User: What surface of the target does this minibinder cover? The target is a GDSL family lipase from Bacillota.

Target: MKKPPKIVCLGDSLTYGYPFGPAFSWVNYVAQETGLTMVNAGVNGNTVEDMEKRFTTDVIPHHPDFVVILGGANDAFCSEISIAQTLHHLELIINCAIENQIKPILGLVPLVDEPRVKPKLATLNSSYREIAKLRKIPLLDFETPFLDPSTGNLKTELYLDRVHPNEEGYRVMGKVAVDFFKTFFSRGCQDRSSSGQ

Starting binder: MKRLNFALVHNVETGNVLVVSGDNPEEEFAKIAREKVKEFIKELGSDTEEIVKEVDEFDFKLGDELEVEDIIIVVNSPLVED

The predicted pose of the binder on its target:
């Protein structure tokens, strides 16, 4: 029988599940709801450069089938880091994943309630959408669920502070990710049942 | 594998986004992107003279980024499958 897919989730505090910890992360929610093998490789405060620097130590040794890449919020808060610099390191992560036979999945970052940062992060997410389109990389959209579709404003009831989801916010991320992975692997389940007889 | 250029232009006030992409040589891409960006800015109906001046001086090279008033422009060149 073919082994279930293994996913490493490379990210920052939003992957770690700050401040509640990994038990409340969307990563754990997906594992519990789907039975998928999920590795939480979130590190609080990481920039995309930090994530890139640790790819070979924190992702590759797990031999995952997929890596979810969710980062850029901390970059956007740092005035010394341009969007172009964040994209450079993102491309390095994607290239390294592909070179190691790991399929990348690109996460869009929930926006933040900080007027000086929100536009920068929104522009970064728009760039992520274009990269995912051009490179045919699956997109895990955590941006849209945090926006009121009628006003375009943040759903502030899902936030603990200006940046981090509260417990309900993490559950929303979890539900979005469960739906993503159930759709993503439904074709694989059909193929496996055909051959598993 | 080949590189495709894109220039992403985000009006952060309205949320409108223009994307210009292609496999043109760098100099030709920059010319195309500059013209499309200037039309995008004019269609927003703002007093755009300073923004247009900044766009005319912008090189549209990989790793370039421009932020002027409510406009952010980012240039990238991902590797894509043929």
């Amino acid at each position: 029988m073919k082994k279930p897919p293994k996913i490493v989730c490379l990210g920052d505090s939003l992957t770690y599940g700050y401040p509640f910890g990994p038990a409340f992360s969307w990563v754990n929610y997906v594992a519990q709801e789907t039975g998928l093998t999920m590795v939480n490789a979130g590190v609080n405060g990481n920039t995309v450069e930090d994530m890139e620097k640790r790819f070979t130590t924190d992702v590759i040794p797990h031999h995952p089938d997929f890596v979810v890449i969710l980062g850029g919020a901390n970059d956007a808060f740092c005035s010394e880091i341009s969007i172009a610099q964040t994209l450079h390191h993102l491309e390095l992560i994607i290239n390294c994943a592909i070179e190691n036979q790991i399929k990348p999945i690109l996460g869009l970052v929930p926006l933040v309630d900080e007027p000086r940062v929100k536009p920068k992060l929104a522009t970064l997410n728009s760039s992520y959408r274009e990269i995912a389109k051009l490179r045919k990389i699956p997109l895990l959209d955590f941006e849209t669920p945090f926006l009121d579709p009628s006003t375009g404003n943040l759903k502030t009831e899902l936030y603990l502070d200006r940046v981090h989801p509260n417990e309900e916010g993490y559950r929303v991320m979890g539900k979005v990710a469960v739906d993503f992975f159930k759709t993503f692997f439904s074709r694989g389940c059909q193929d496996r049942s055909s051959s598993g007889q | 594998m080949k590189r495709l250029n894109f220039a992403l232009v985000h009006n952060v006030e309205t949320g409108n986004v223009l994307v210009v992409s292609g496999d043109n040589p760098e100099e030709e891409f920059a010319k195309i992107a500059r013209e499309k960006v200037k039309e995008f800015i004019k269609e927003l109906g703002s007093d755009t003279e300073e923004i247009v001046k900044e766009v005319d001086e912008f090189d549209f090279k990989l790793g370039d980024e421009l932020e002027v008033e409510d406009i952010i422009i980012v240039v990238n060149s991902p590797l894509v499958e043929d």

Expert: It lays its strands across a mostly helical patch, including the lipase's Ile83 to Leu87 and Pro119 to Arg135. All structures and binding effects here are predictions, as none of these binders has been made or tested.

User: Each round mutates the current lead, initially the starting binder. What does Ile72 to Val do?

Expert: The predicted effect is strongly negative. Ile72, on the binder's fourth strand, rests against the target's Thr123. Valine is just one carbon smaller, yet no reliable binding pose emerges, which suggests a close fit.

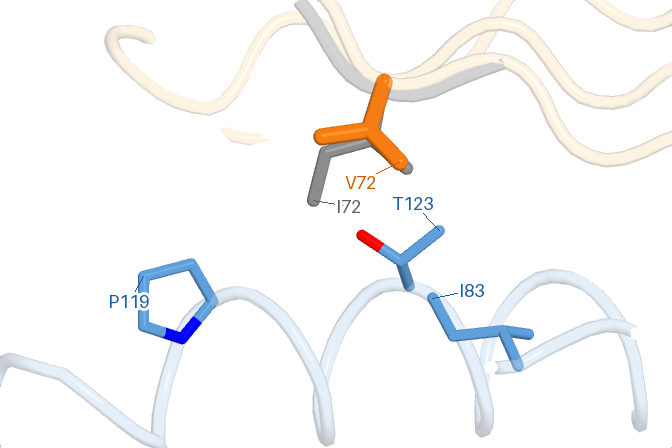
Ile72 to Val overlaid on the earlier pose near Pro119 and Thr123, with the old side chain gray, the new one orange and target residues blue. Each close-up shows one of several predicted models, with close polar atoms joined by dashes; the text goes by what most predictions agree on, which may be fewer bonds.

User: And Glu65 to Phe?

Expert: That variant is predicted to bind much more weakly, with no dependable pose. From the third strand, Glu65 touches the target's Ser82 and hydrogen-bonds to the backbone of Ile83 and Ala84. A phenyl ring cannot form those bonds.

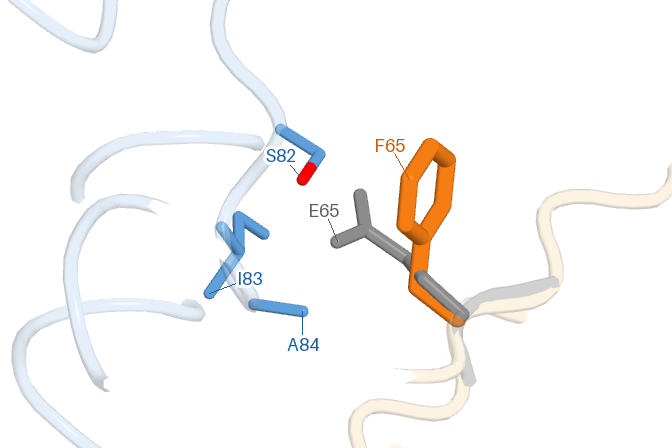
Glu65 to Phe overlaid on the earlier pose, beside target Ser82, Ile83 and Ala84.

User: What if Glu65 to Phe comes with Pro78 to Val and Val80 to Thr?

Expert: The predicted effect is again very negative. Phe65 only grazes the target's Ile83. On the fourth strand, Val78 adds target Ile131 and Leu134 to proline's contact with Arg135, while the more polar Thr80 merely brushes Leu134, where valine met both Leu134 and Arg135. The lost hydrogen bonds at position 65 may be explanation enough.

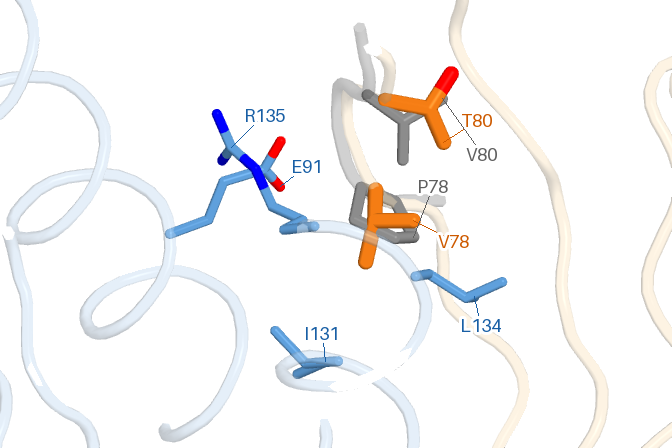
Pro78 to Val and Val80 to Thr, with target Ile131, Leu134 and Arg135.

User: How about Leu8 to Phe?

Expert: Binding is predicted to be far weaker. Leu8, on the first strand, lies against the target's Ser126 and Ser127. The variant has no trustworthy pose, perhaps because a rigid ring fits poorly so near the helix.

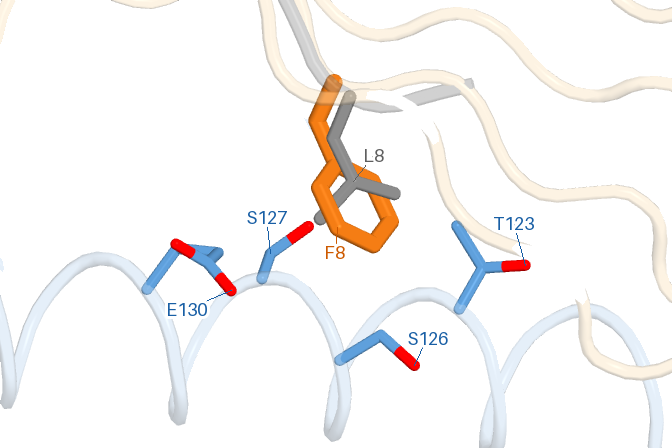
Leu8 to Phe, with target Ser126 and Ser127.

User: Val17 to Asn?

Expert: The predicted effect is sharply negative. Val17, on the second strand, skims the target's Ser126, and asparagine skims Ser126 and Glu130. Elsewhere the binder's Val74 gains target Ala84, but Phe6 loses Ile131, and His10 loses both Ala122 and its hydrogen bond to Thr123. Asparagine suits strands less well than valine, so the harm may be indirect.

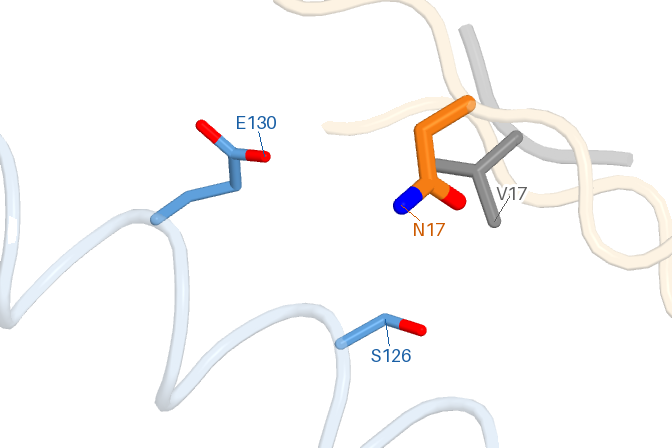
Val17 to Asn, near target Ser126 and Glu130.

User: What happens with Ile72 to Leu?

Expert: This binder is predicted to bind far more weakly and finds no convincing pose. Leucine matches isoleucine in size but branches farther from the backbone, so shape seems to matter against the target's Thr123.

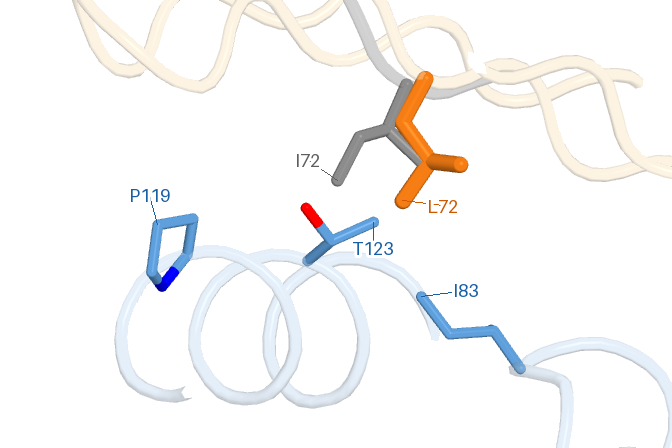
Ile72 to Leu, with target Ile83, Pro119 and Thr123.

User: The next round combines Glu65 to Val, Val74 to Lys and Leu79 to Glu.

Expert: Their predicted effect is heavily negative. Originally, Glu65 and the fourth strand's Val74 both meet the target's Ile83, and Leu79's backbone hydrogen-bonds to Arg135. The binder now sits differently, and none of the three new residues keeps a steady contact. Their separate shares are unknown.

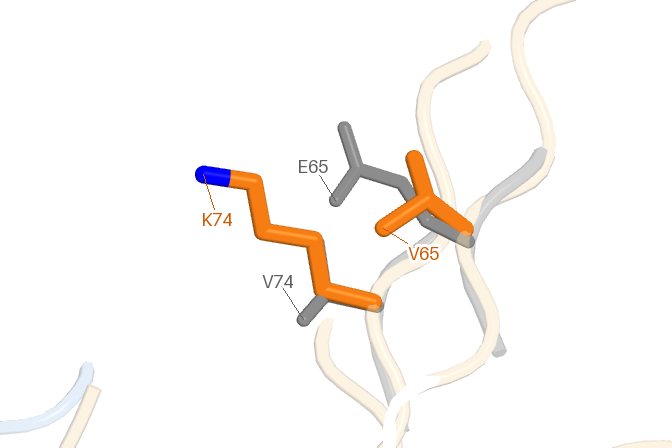
Glu65 to Val and Val74 to Lys, with the old binder overlaid on the new pose and no target residue near enough to draw.

User: And Leu8 to Lys, Val17 to Tyr and Glu65 to Asp?

Expert: Much weaker binding is predicted, without a reliable pose. Lysine brings charge where leucine met the target's serines, tyrosine adds bulk near Ser126, and aspartate may be too short to reach the backbone of Ile83. Any of these could contribute.

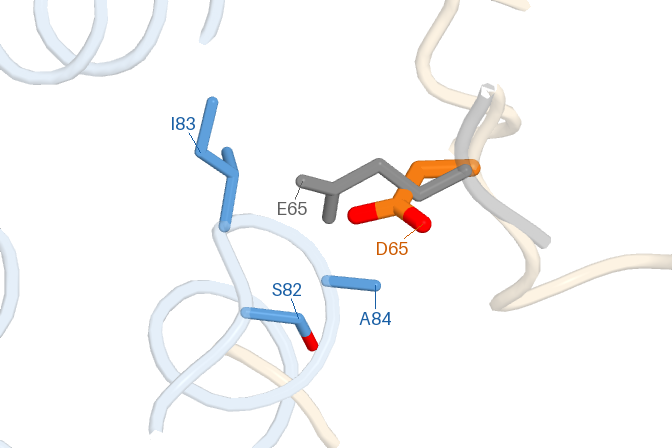
Glu65 to Asp overlaid on the earlier pose, near target Ser82, Ile83 and Ala84.

User: What about Glu65 to Asn alone?

Expert: The predicted effect is strongly negative, and the pose is uncertain. Asparagine can hydrogen-bond, but it is shorter and neutral. Glutamate's reach and charge probably suit the exposed backbone NH groups where the target's helix begins, at Ile83 and Ala84.

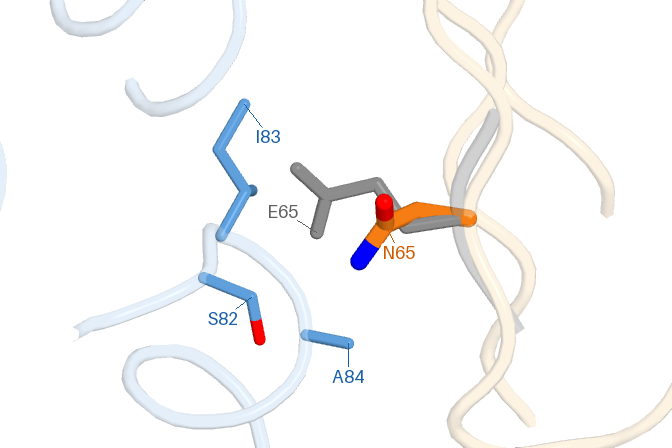
Glu65 to Asn overlaid on the earlier pose, beside target Ser82, Ile83 and Ala84.

User: Val19 to Gly, Glu65 to Ile and Val74 to Leu?

Expert: Together they are predicted to bind far more weakly, with no credible pose. Glycine removes the second-strand side chain that leans on the target's Glu130, isoleucine cannot replace Glu65's hydrogen bonds, and leucine changes the shape facing Ile83. No single cause can be picked out.

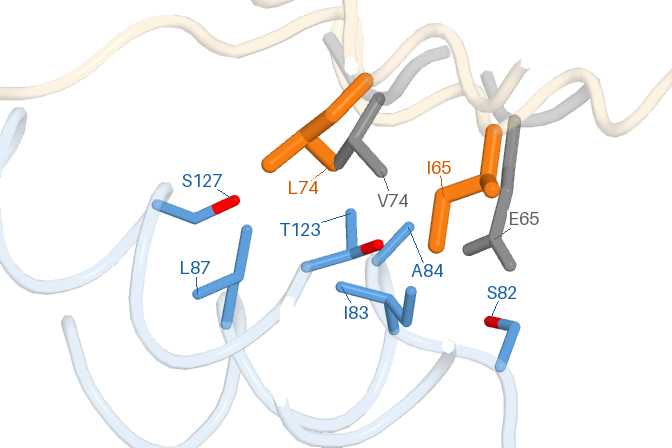
Val74 to Leu and Glu65 to Ile overlaid on the earlier pose, near target Ile83, Ala84 and Leu87.

User: What about Glu35 to Lys, Glu69 to Gly and Pro78 to Leu?

Expert: The predicted effect is positive, and this becomes the current lead. Binder positions 35, in a helix, and 69, in a loop, have no steady target contact before or after. Where Pro78 met only the target's Arg135, leucine also reaches Glu91, Ile131 and Leu134.

The binder's Arg3 gains a salt bridge and Leu79 a backbone hydrogen bond, both to target Glu91. Ile72 picks up Pro119, while Phe6 loses Glu130, Ile131 and Leu134. Leucine's longer hydrophobic side chain plausibly helps, but the three mutations share the credit.

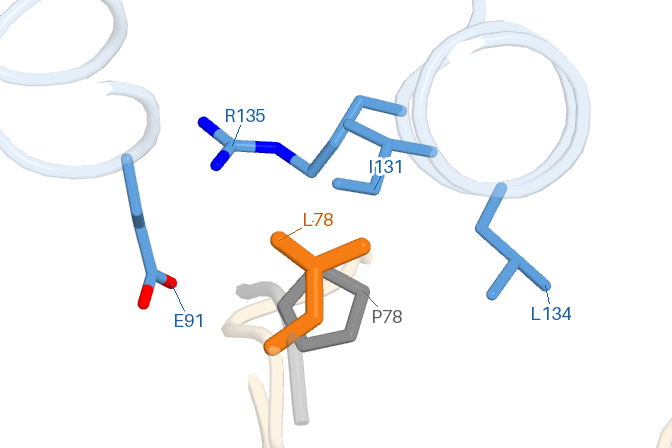
Pro78 to Leu, among target Glu91, Ile131, Leu134 and Arg135.

User: On that lead, what do Val12 to Leu, Ile72 to His and Leu79 to Tyr do?

Expert: The variant is predicted to bind much more weakly. Leu12, in a loop, keeps valine's contact with the target's Pro119. His72 hydrogen-bonds to Thr123 but loses Pro119. Tyr79 keeps the backbone bond to Arg135, yet it, Arg3 and Leu78 all part from target Glu91. One new hydrogen bond apparently cannot offset these losses.

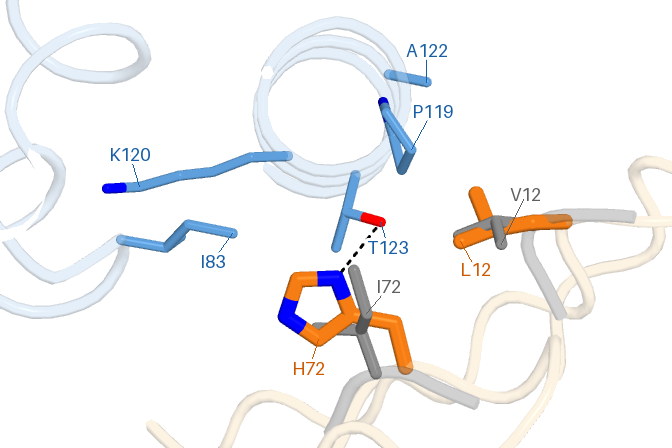
Ile72 to His and Val12 to Leu, near target Pro119 and Thr123.

User: And Ile72 to Val, this time on the current lead?

Expert: The predicted effect is negative, though milder than before. Valine keeps the target's Thr123 but loses Pro119, and the binder's Asn76 slips off Leu87. Isoleucine's extra carbon seems to help span the gap to Pro119.

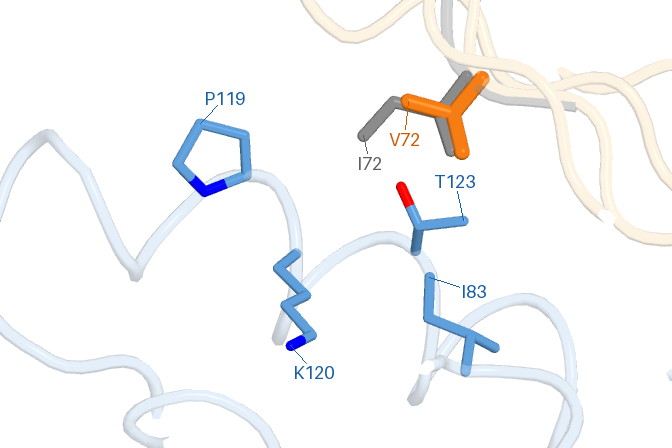
Ile72 to Val, with target Pro119 and Thr123.

User: Asn76 to Phe?

Expert: This mutant is predicted to bind more tightly and takes over as the current lead. Both side chains reach from the fourth strand to the target's Leu87, but a nonpolar ring is probably a better partner for leucine than an amide is. Elsewhere, the binder's Phe6 regains Leu134 and Val74 gains Ala84, while Leu4 loses Leu134, Leu8 loses Ser126 and Leu78 loses Arg135.

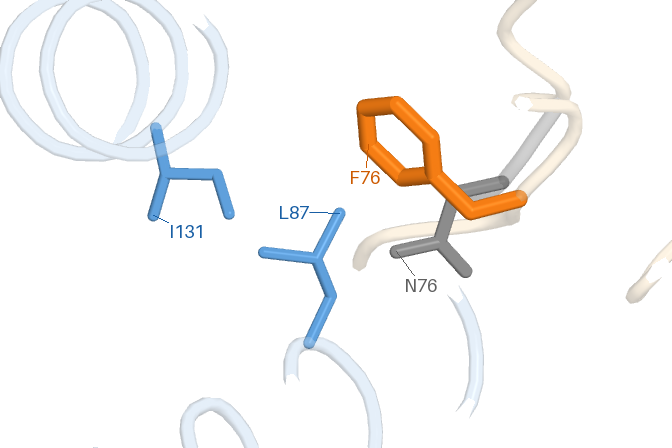
Asn76 to Phe, with target Leu87 and Ile131.

User: What does Leu79 to Glu do by itself?

Expert: The predicted effect is about neutral, so the lead stays. The backbone bond to the target's Glu91 survives, the one to Arg135 goes, and the new negative charge sits near Glu91. The contacts do not explain why this costs so little.

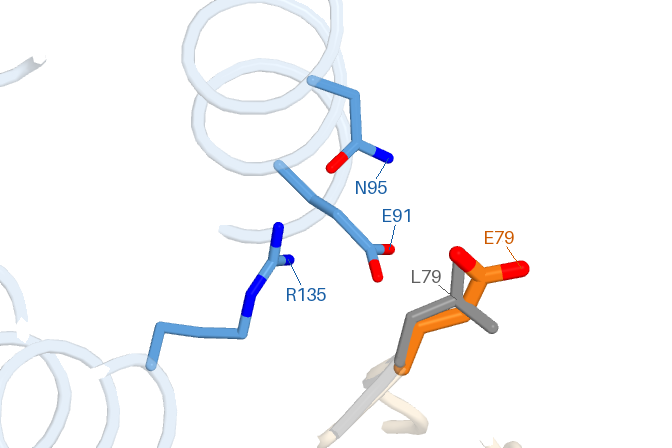
Leu79 to Glu, near target Glu91 and Arg135.

User: And Val80 to Ile?

Expert: Predicted binding is essentially unchanged, and the lead is kept. Both branched, nonpolar side chains rest on the target's Leu134, and the added carbon finds no new partner.

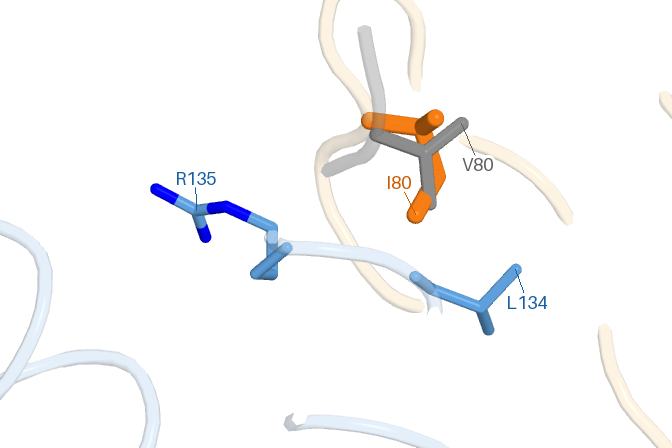
Val80 to Ile, beside target Leu134 and Arg135.

User: Which design is best overall?

Expert: It carries Glu35 to Lys, Glu69 to Gly, Asn76 to Phe and Pro78 to Leu. Its interface is confidently modelled, and it is predicted to bind far more tightly than the starting binder.

Final binder: MKRLNFALVHNVETGNVLVVSGDNPEEEFAKIARKKVKEFIKELGSDTEEIVKEVDEFDFKLGDELEVGDIIIVVFSLLVED

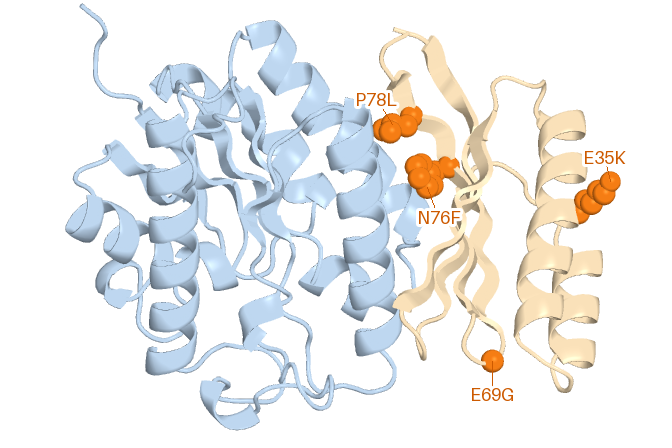
The whole final complex, with the target pale blue, the binder pale orange and side chains that differ from the start as orange spheres.

User: So what does this target want from a binder?

Expert: The predictions favor a hydrophobic fourth strand: Ile72 against the target's Pro119 and Thr123, Val74 against Ile83 and Ala84, Phe76 on Leu87, Leu78 by Ile131 and Leu134, and valine or isoleucine at 80 on Leu134. Of these, Ile72 and Phe76 have the clearest support from single mutations.

They also favor keeping Glu65 bonded to the backbone of the target's Ile83. The best model has further polar links from the binder's His10 to Thr123, Arg3 to Glu91 and Glu81 to Lys136. Position 79 bonds through its backbone and tolerates leucine or glutamate.

The changes to avoid, by these predictions, are replacing Glu65, shortening or reshaping Ile72, and putting phenylalanine at binder position 8 or asparagine at 17.